Side-chain swaps in a nanobody designed against a bacterial nucleotidyl transferase domain protein

The target was a polymerase nucleotidyl transferase domain-containing protein from an Anaerolineales bacterium. The site comprised a helical surface with aromatic and small nonpolar residues, together with a neighbouring β-strand whose backbone was open to hydrogen bonding. All structures and binding changes described here were computed rather than measured.

Target sequence: MIRQELPKHLEQREHNAIFDCSQRLKVKLANSLVNLQLFGSKARGDFNEDSDIDLLVIIAGLKPPIRWLIYEVAADCSLQYDVLINTHVLDKQRWDEIERHQDTLWREIERDGVPLLDLTPITAQ

Starting nanobody sequence: QVQLQESGGGLVQAGGSLRLSCAASGRTFSSLSAGWFRQAPGKEREFVAAINPSGSSTNYADSVKGRFTISRDNAKNTVYLQMNSLKPEDTAVYYCAAFKLDEYTFTVAYWGQGTQVTVSS

The predicted pose of the binder on its target:
């Protein structure tokens, strides 16, 4: 069985933030959460000191309350772990349009995306 | 770099009003969205209201629509939350936040320290 691991170049607090944020979103959003991926410089390893953690969040039936729920989780994790989480929240229909046109965001996810829904926990405690 | 300081919290009777202020230091505050989050005892932090950099677009949680008004004065680097028709369930610590918000992206850049609002029956 092949397990999904976060990139090894991440700091421990970044690992913890991504894992915790992912788990909280999975619990709160359940069936609405279609896709969750790490991308950008933290996925690639070409980040600098000021780089954000970029998360793609794709939701079936996205509405304002769900959008702000995602922002709440991301903001709380950013505070708790002292990291910067930048969420990219899209409705599935909007994502399908982006994919069909192969827009820049789709190409970046295709190239660099790290799936988070099957993430193996790093629980050495 | 931006630092945020909330003020205007306190004890108020139900049906009353309070105005919260969030004063920012730093030249980049006017280029950021700003908003208010709140945390009641034993609950997670929840969104209350947001305003874009120019002040032309606002968003509110359903629980506060029609009662709360967010505004900003960029000349003073200040964001306000006018809270009317207060209810006991509005009791919480209110946090100011500055954040980047685009069509589908959101990042909190700075948090304030919080100000207590207590609404008695």
């Amino acid at each position: 069985m092949i397990r999904q691991e976060l990139p090894k170049h991440l700091e421990q607090r970044e690992h913890n933030a991504i894992f915790d944020c992912s788990q909280r979103l999975k619990v709160k959003l359940a069936n609405s959460l279609v896709n969750l991926q790490l991308f950008g410089s933290k996925a690639r390893g070409d980040f600098n000191e000021d780089s954000d953690i970029d998360l793609l969040v794709i939701i079936a039936g996205l509405k304002p309350p769900i959008r702000w729920l995602i922002y709440e989780v991301a903001a709380d994790c950013s505070l708790q772990y002292d990291v910067l989480i930048n969420t990219h929240v899209l409705d599935k229909q909007r994502w399908d349009e982006i994919e069909r046109h192969q827009d820049t965001l789709w190409r970046e996810i295709e190239r660099d995306g790290v799936p988070l829904l099957d993430l193996t926990p790093i629980t050495a405690q | 770099q931006v630092q945020l300081q909330e003020s205007g919290g306190g004890l108020v009777q139900a049906g009353g009003s309070l105005r919260l202020s969030c004063a920012a230091s730093g030249r980049t505050f006017s280029s950021l969205s700003a908003g208010w989050f709140r945390q009641a005892p034993g609950k997670e932090r929840e969104f209350v209201a947001a305003i874009n950099p120019s002040g032309s677009s606002t968003n509110y949680a359903d629980s506060v629509k029609g009662r709360f008004t967010i505004s900003r004065d960029n000349a003073k680097n200040t964001v306000y939350l006018q809270m009317n028709s207060l209810k006991p369930e509005d009791t919480a610590v209110y946090y100011c936040a500055a954040f980047k918000l685009d069509e589908y992206t959101f990042t909190v850049a700075y948090w304030g320290q919080g100000t207590q609002v207590t609404v008695s029956s």

Residues were numbered sequentially along each chain, not by an antibody scheme. In the starting model, the binder's CDR3 loop ran alongside the target strand, with Y104 and F106 forming backbone hydrogen bonds to target V89 and T87. Binder F47, A50, F99 and L101 gathered around target W68, while binder F106, V108 and W111 covered target A75. In the framework, E44 formed salt bridges with target R24 and K28. Each mutant was made from the best design so far.

Carrying E103→D and Y104→I, the first mutant was predicted to bind better than the starting design. E103 had only grazed target R67, whereas the shorter D103 formed a salt bridge with target R94. I104 preserved the tyrosine's backbone pairing with target V89 and its packing against target L90, a role suited to a nonpolar, strand-favouring residue. The new charge pair was a plausible source of the gain, although neither swap was tested alone. Both were carried forward.

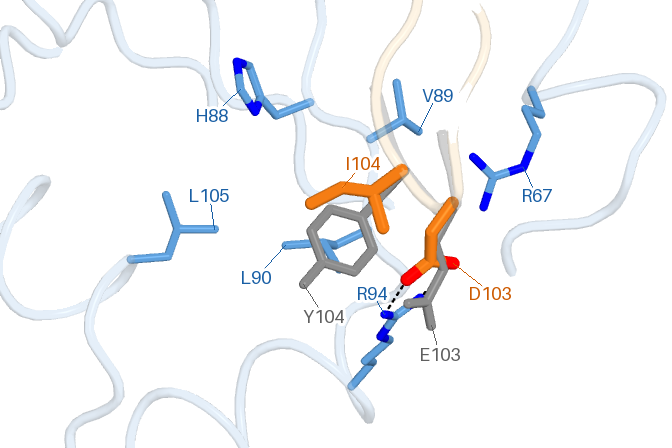
E103→D and Y104→I near target R67, V89, L90 and R94, with old side chains in gray, new ones in orange and target residues in blue. Here and below, any dashes link polar atoms that lie close in one sampled model; some don't hold up in repeat predictions, and the text doesn't count them.

For predicted binding to the target, the pair T105→I and F106→L was strongly detrimental. T105 had rested against target H88, and F106 had lain on target Y71 and A75 while hydrogen bonding to target T87. The mutant could not be placed reliably, so its contacts were unknown. Loss of either the threonine hydroxyl or the broad aromatic face might have been responsible, and neither swap was kept.

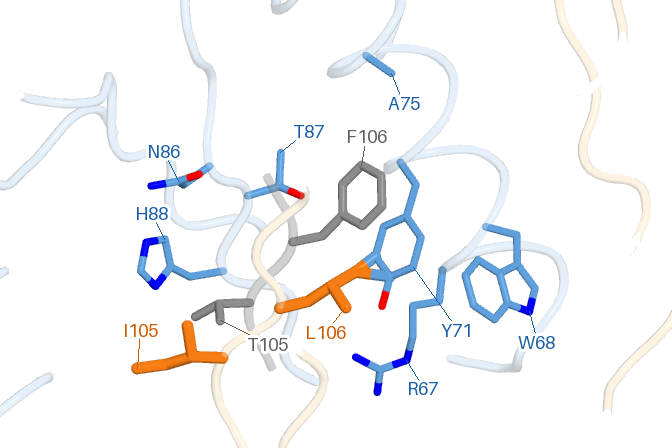
T105→I and F106→L near target Y71, A75, T87 and H88.

When F106→N was made alone, binding was expected to be far poorer. No dependable complex emerged, and the swap was dropped. Asparagine can in principle make the same backbone hydrogen bonds, which suggested that its small polar side chain was a poor substitute for the ring against target Y71 and A75.

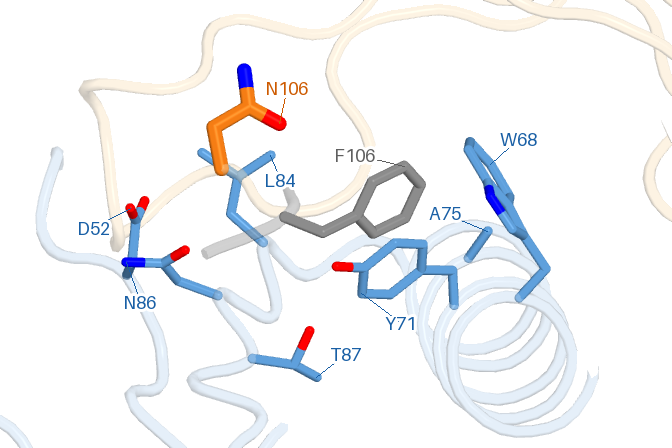
F106→N laid onto the earlier design's pose, near target Y71, A75 and T87.

Carrying D102→G, V108→I and A109→L, the binder was improved in computed binding over the best design so far. Position 102 had no stable target contact before or after. I108 stayed on target A75 with a slightly larger side chain, and L109 brushed target L84, where alanine had made no lasting contact. Added nonpolar surface or greater loop freedom from glycine could have helped, but their effects were not separated. All three swaps were retained.

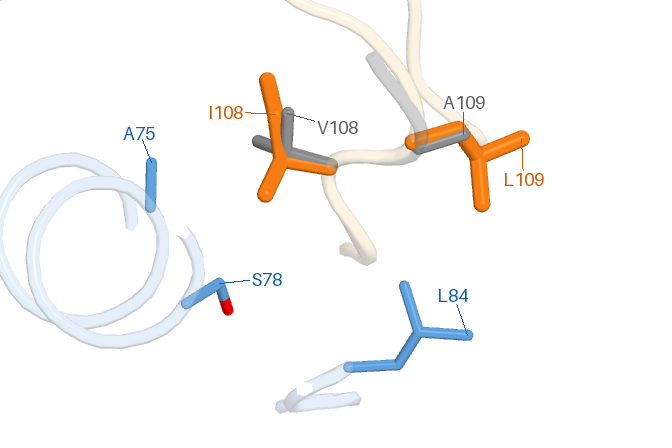
V108→I and A109→L near target A75, S78 and L84.

For modelled binding, T107→D was highly detrimental. T107 had both packed against and hydrogen bonded to target N86, and the mutant had no well-defined binding mode. Aspartate favours strands less than threonine does, and its charge might have been repelled by nearby target D52 and D82. Threonine was kept.

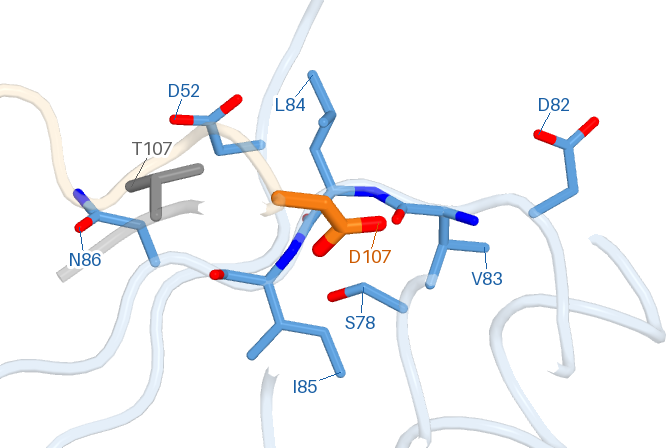
T107→D laid onto the earlier design's pose, near target D52, D82, L84 and N86.

When A50→S and F106→Y were made together, binding was predicted to be much poorer. Each added a hydroxyl at a nonpolar contact, A50 having touched target W68 and F106 target Y71 and A75. Burying an unpaired hydroxyl is costly, but with two swaps and no trustworthy model of the complex, the loss could not be assigned to either. Both were discarded.

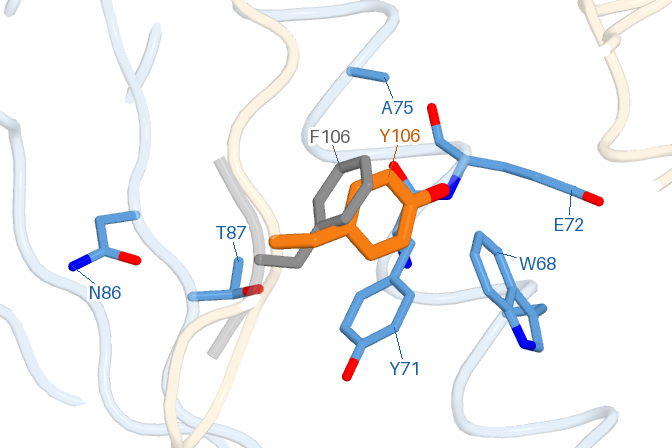
F106→Y laid onto the earlier design's pose, near target W68, Y71, E72 and A75.

Carrying S57→T in CDR2, the binder showed improved predicted binding, and the swap was carried forward. Neither serine nor threonine made a persistent contact with the target, so the contacts did not explain the gain.

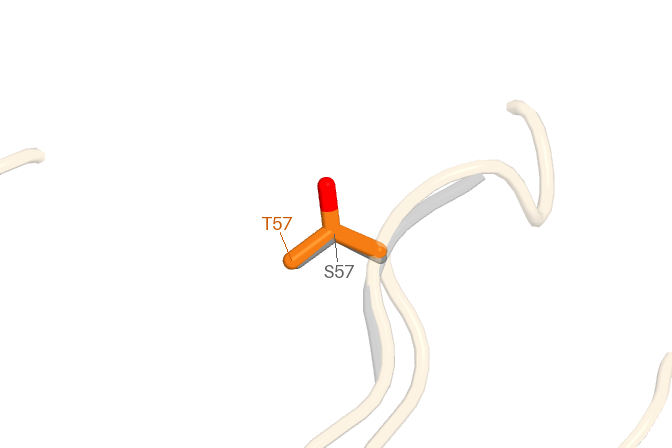
S57→T, with no target residue close enough to be drawn.

For computed binding, I104→A with F106→P was strongly detrimental. The original residues had paired with the backbone of target V89 and T87 and leaned on target L90, Y71 and A75, whereas the mutant's position was uncertain. Proline lacks the amide hydrogen used in strand pairing, and alanine offers little packing surface, so either swap could have disrupted this stretch. Neither was retained.

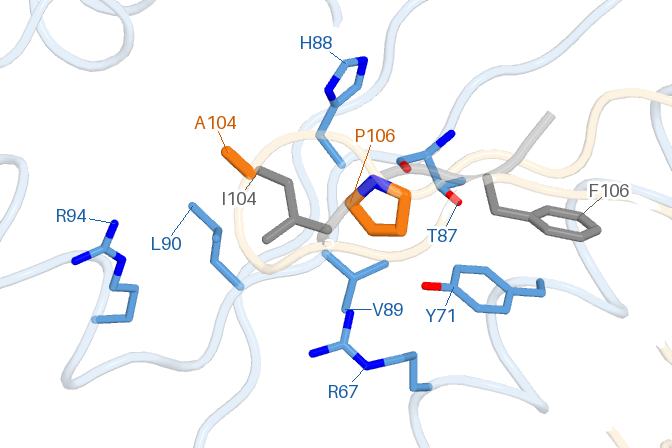
I104→A and F106→P near target Y71, T87, V89 and L90.

When I104→L was made, binding was expected to be far poorer. Isoleucine had paired with target V89 and packed against target L90, but its isomer gave no reliable complex and was rejected. Both tyrosine and isoleucine had supported these contacts, and both favour strands more than leucine does. That offered a tentative explanation, though the contacts did not account for so large a loss.

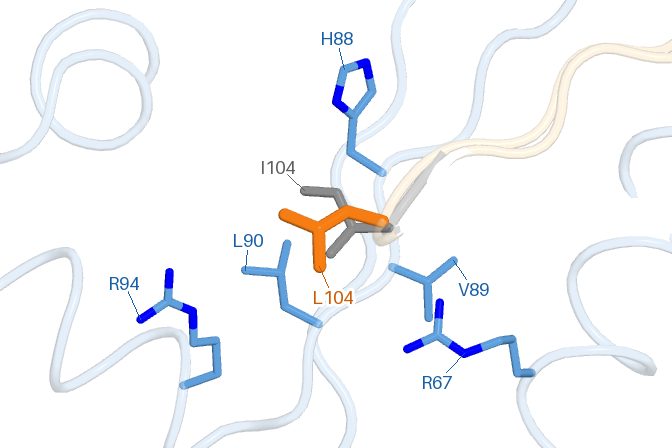
I104→L near target H88, V89 and L90.

Carrying I108→H, the binder was severely impaired in predicted binding. I108 had sat against the methyl group of target A75, and no convincing arrangement was found for the mutant. A rigid, polar imidazole was probably ill suited to this small nonpolar patch, and the swap was not kept.

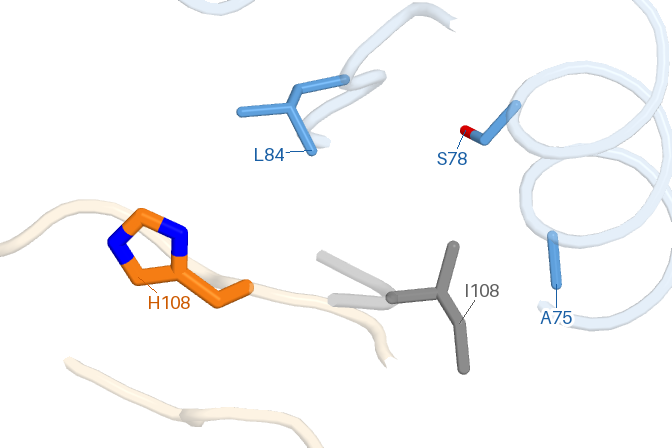
I108→H laid onto the earlier design's pose, near target A75, S78 and L84.

For modelled binding, the combination of N59→Y, L101→I and F106→G was highly detrimental. All three original residues had lain on the target helix: N59 on target W68, L101 on target W68 and Y71, and F106 on target Y71 and A75. The mutant could not be positioned with any certainty and was set aside. Removal of the phenyl ring was a likely contributor, although this mutant did not isolate it.

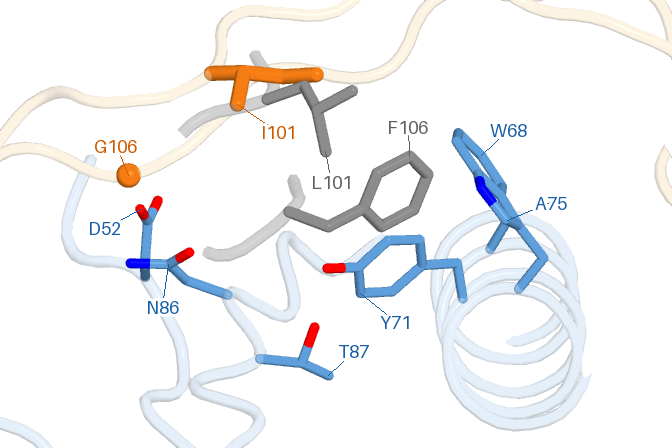
L101→I and F106→G laid onto the earlier design's pose, near target W68, Y71 and A75.

When I108→M was made, binding was predicted to be better, and this mutant became the best design so far. Methionine still packed against target A75, where its longer, flexible nonpolar chain may have fitted more comfortably. Elsewhere, binder F106 and W111 lost their packing with target A75, as did binder T107 with target N86. The gain was therefore not readily explained by added contacts.

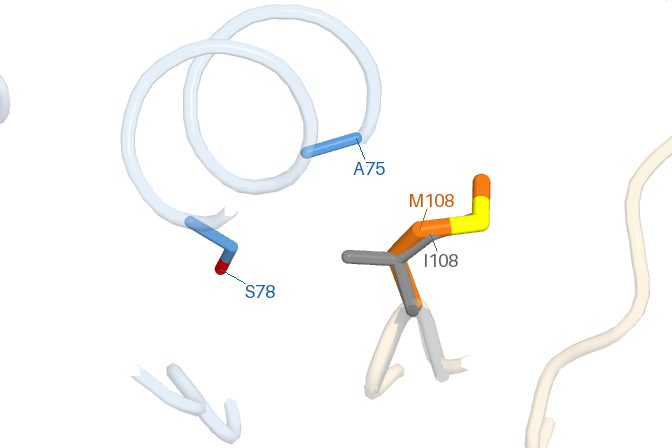
I108→M near target A75 and S78.

Carrying F106→G alone, the binder was greatly impaired in computed binding. In the best design so far, F106 still rested on target Y71 and hydrogen bonded to target T87, whereas glycine yielded no credible complex. Losing the ring probably removed that packing and loosened the paired backbone. The swap was discarded.

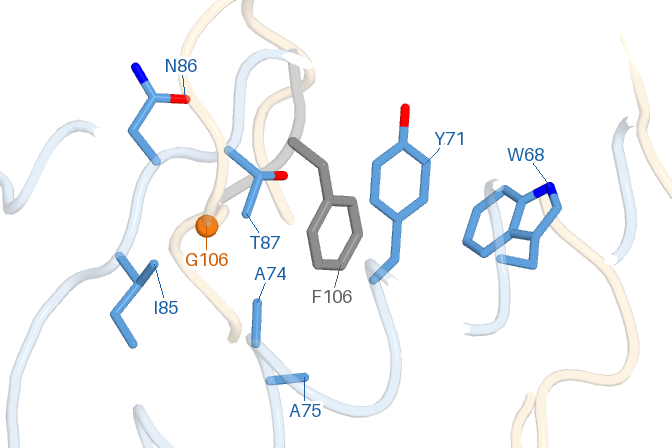
F106→G laid onto the earlier design's pose, near target Y71, A75 and T87.

For predicted binding, F106→I was strongly detrimental. The mutant's binding mode was unresolved, and phenylalanine was kept. Because isoleucine is both hydrophobic and strand-favouring, the result suggested that the contact with target Y71 also depended on the size or flat shape of the ring.

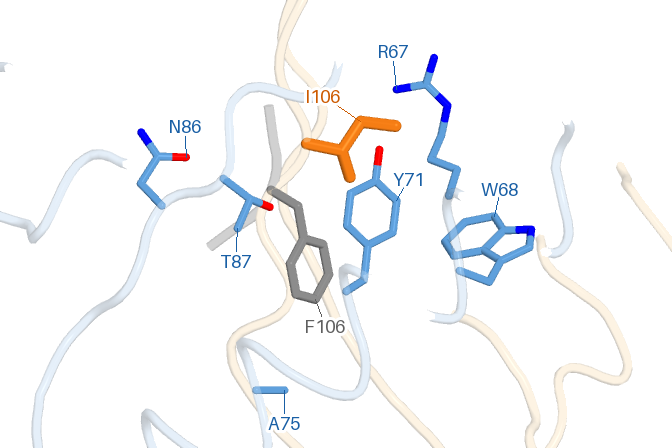
F106→I near target W68, Y71 and T87.

When F106→T and T107→F were made together, binding was expected to be much poorer. F106 had faced target Y71, while T107 had touched target L84 and hydrogen bonded to target N86. No reliable placement survived the exchange, and it was dropped. Adjacent side chains in a strand point in opposite directions, so a ring at position 107 was unlikely to replace one at 106.

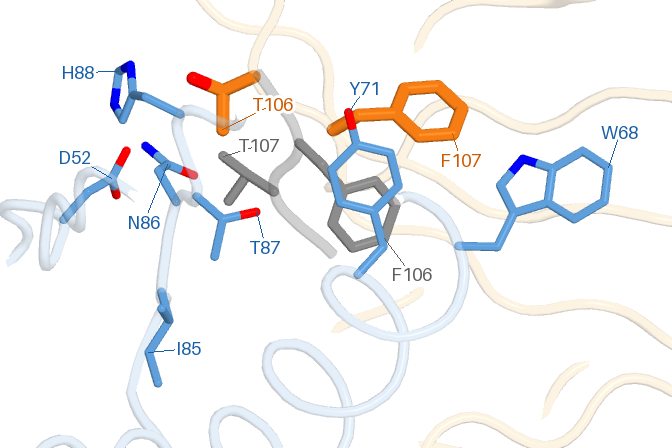
F106→T and T107→F near target Y71, N86 and T87.

Carrying M108→V, which restored the starting residue, the binder was impaired in predicted binding relative to the best design so far. Valine remained on target A75. Binder F37 also gained packing there, and binder E44 and R45 gained salt bridges with target R24 and D76, respectively. These additions did not explain the decline, which might have reflected a poorer fit of the shorter, branched side chain. Methionine was retained.

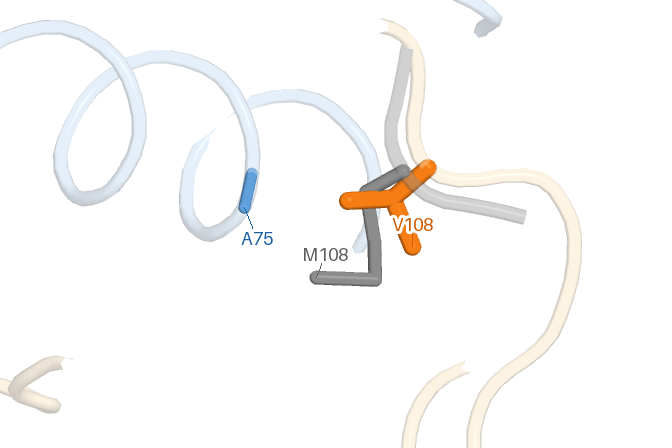
M108→V beside target A75.

For computed binding, M108→E was highly detrimental. Methionine had covered target A75, whereas glutamate gave no dependable complex and was rejected. The two side chains are similar in length, so the likely cause was the cost of placing a charge against a nonpolar surface.

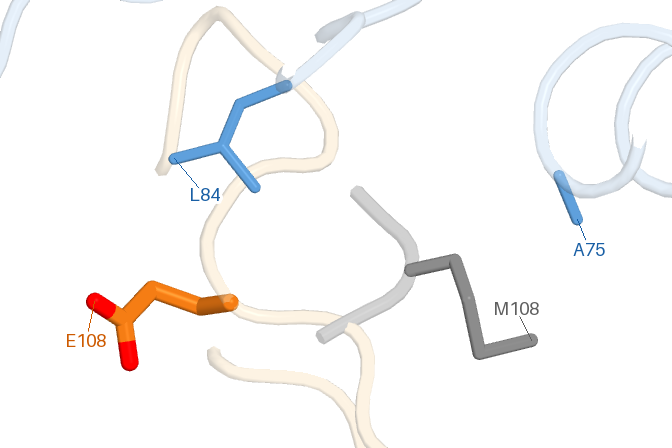
M108→E laid onto the earlier design's pose, near target A75 and L84.

The best design overall was the one obtained with I108→M. It differed from the start by S57→T, D102→G, E103→D, Y104→I, V108→M and A109→L, and was predicted to bind far better, with a confidently modelled interface.

Final nanobody sequence: QVQLQESGGGLVQAGGSLRLSCAASGRTFSSLSAGWFRQAPGKEREFVAAINPSGSTTNYADSVKGRFTISRDNAKNTVYLQMNSLKPEDTAVYYCAAFKLGDITFTMLYWGQGTQVTVSS

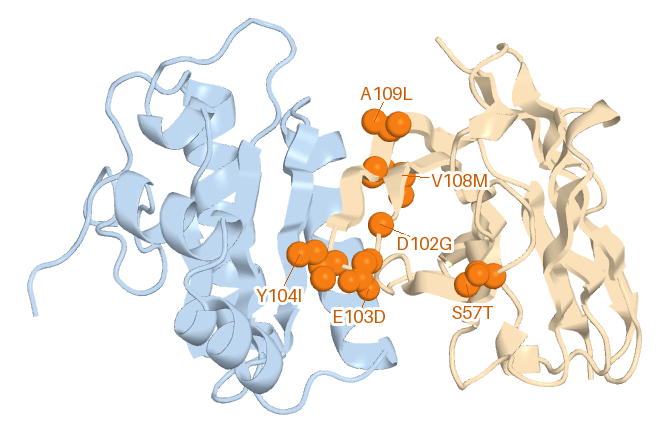
The whole final complex, with the target in pale blue, the binder in pale orange and side chains that differ from the start as orange spheres.

Taken together, the predictions favoured a binder whose CDR3 paired with the target strand at T87 and V89 while nonpolar side chains covered the adjacent helix. Along the strand, they favoured isoleucine at binder position 104 against target L90, phenylalanine at 106 against target Y71, and threonine at 107 hydrogen bonding to target N86. Binder position 108 suited a nonpolar chain on target A75, with methionine preferred to isoleucine or valine. The best design also placed acidic D103 opposite target R94, T105 on target H88, and F47, A50, F99 and L101 around target W68, although their individual contributions were not isolated. Threonine at binder position 57 was favoured without a steady contact. The predictions disfavoured every mutant that replaced binder F106, as well as leucine at 104, aspartate at 107, and histidine or glutamate at 108.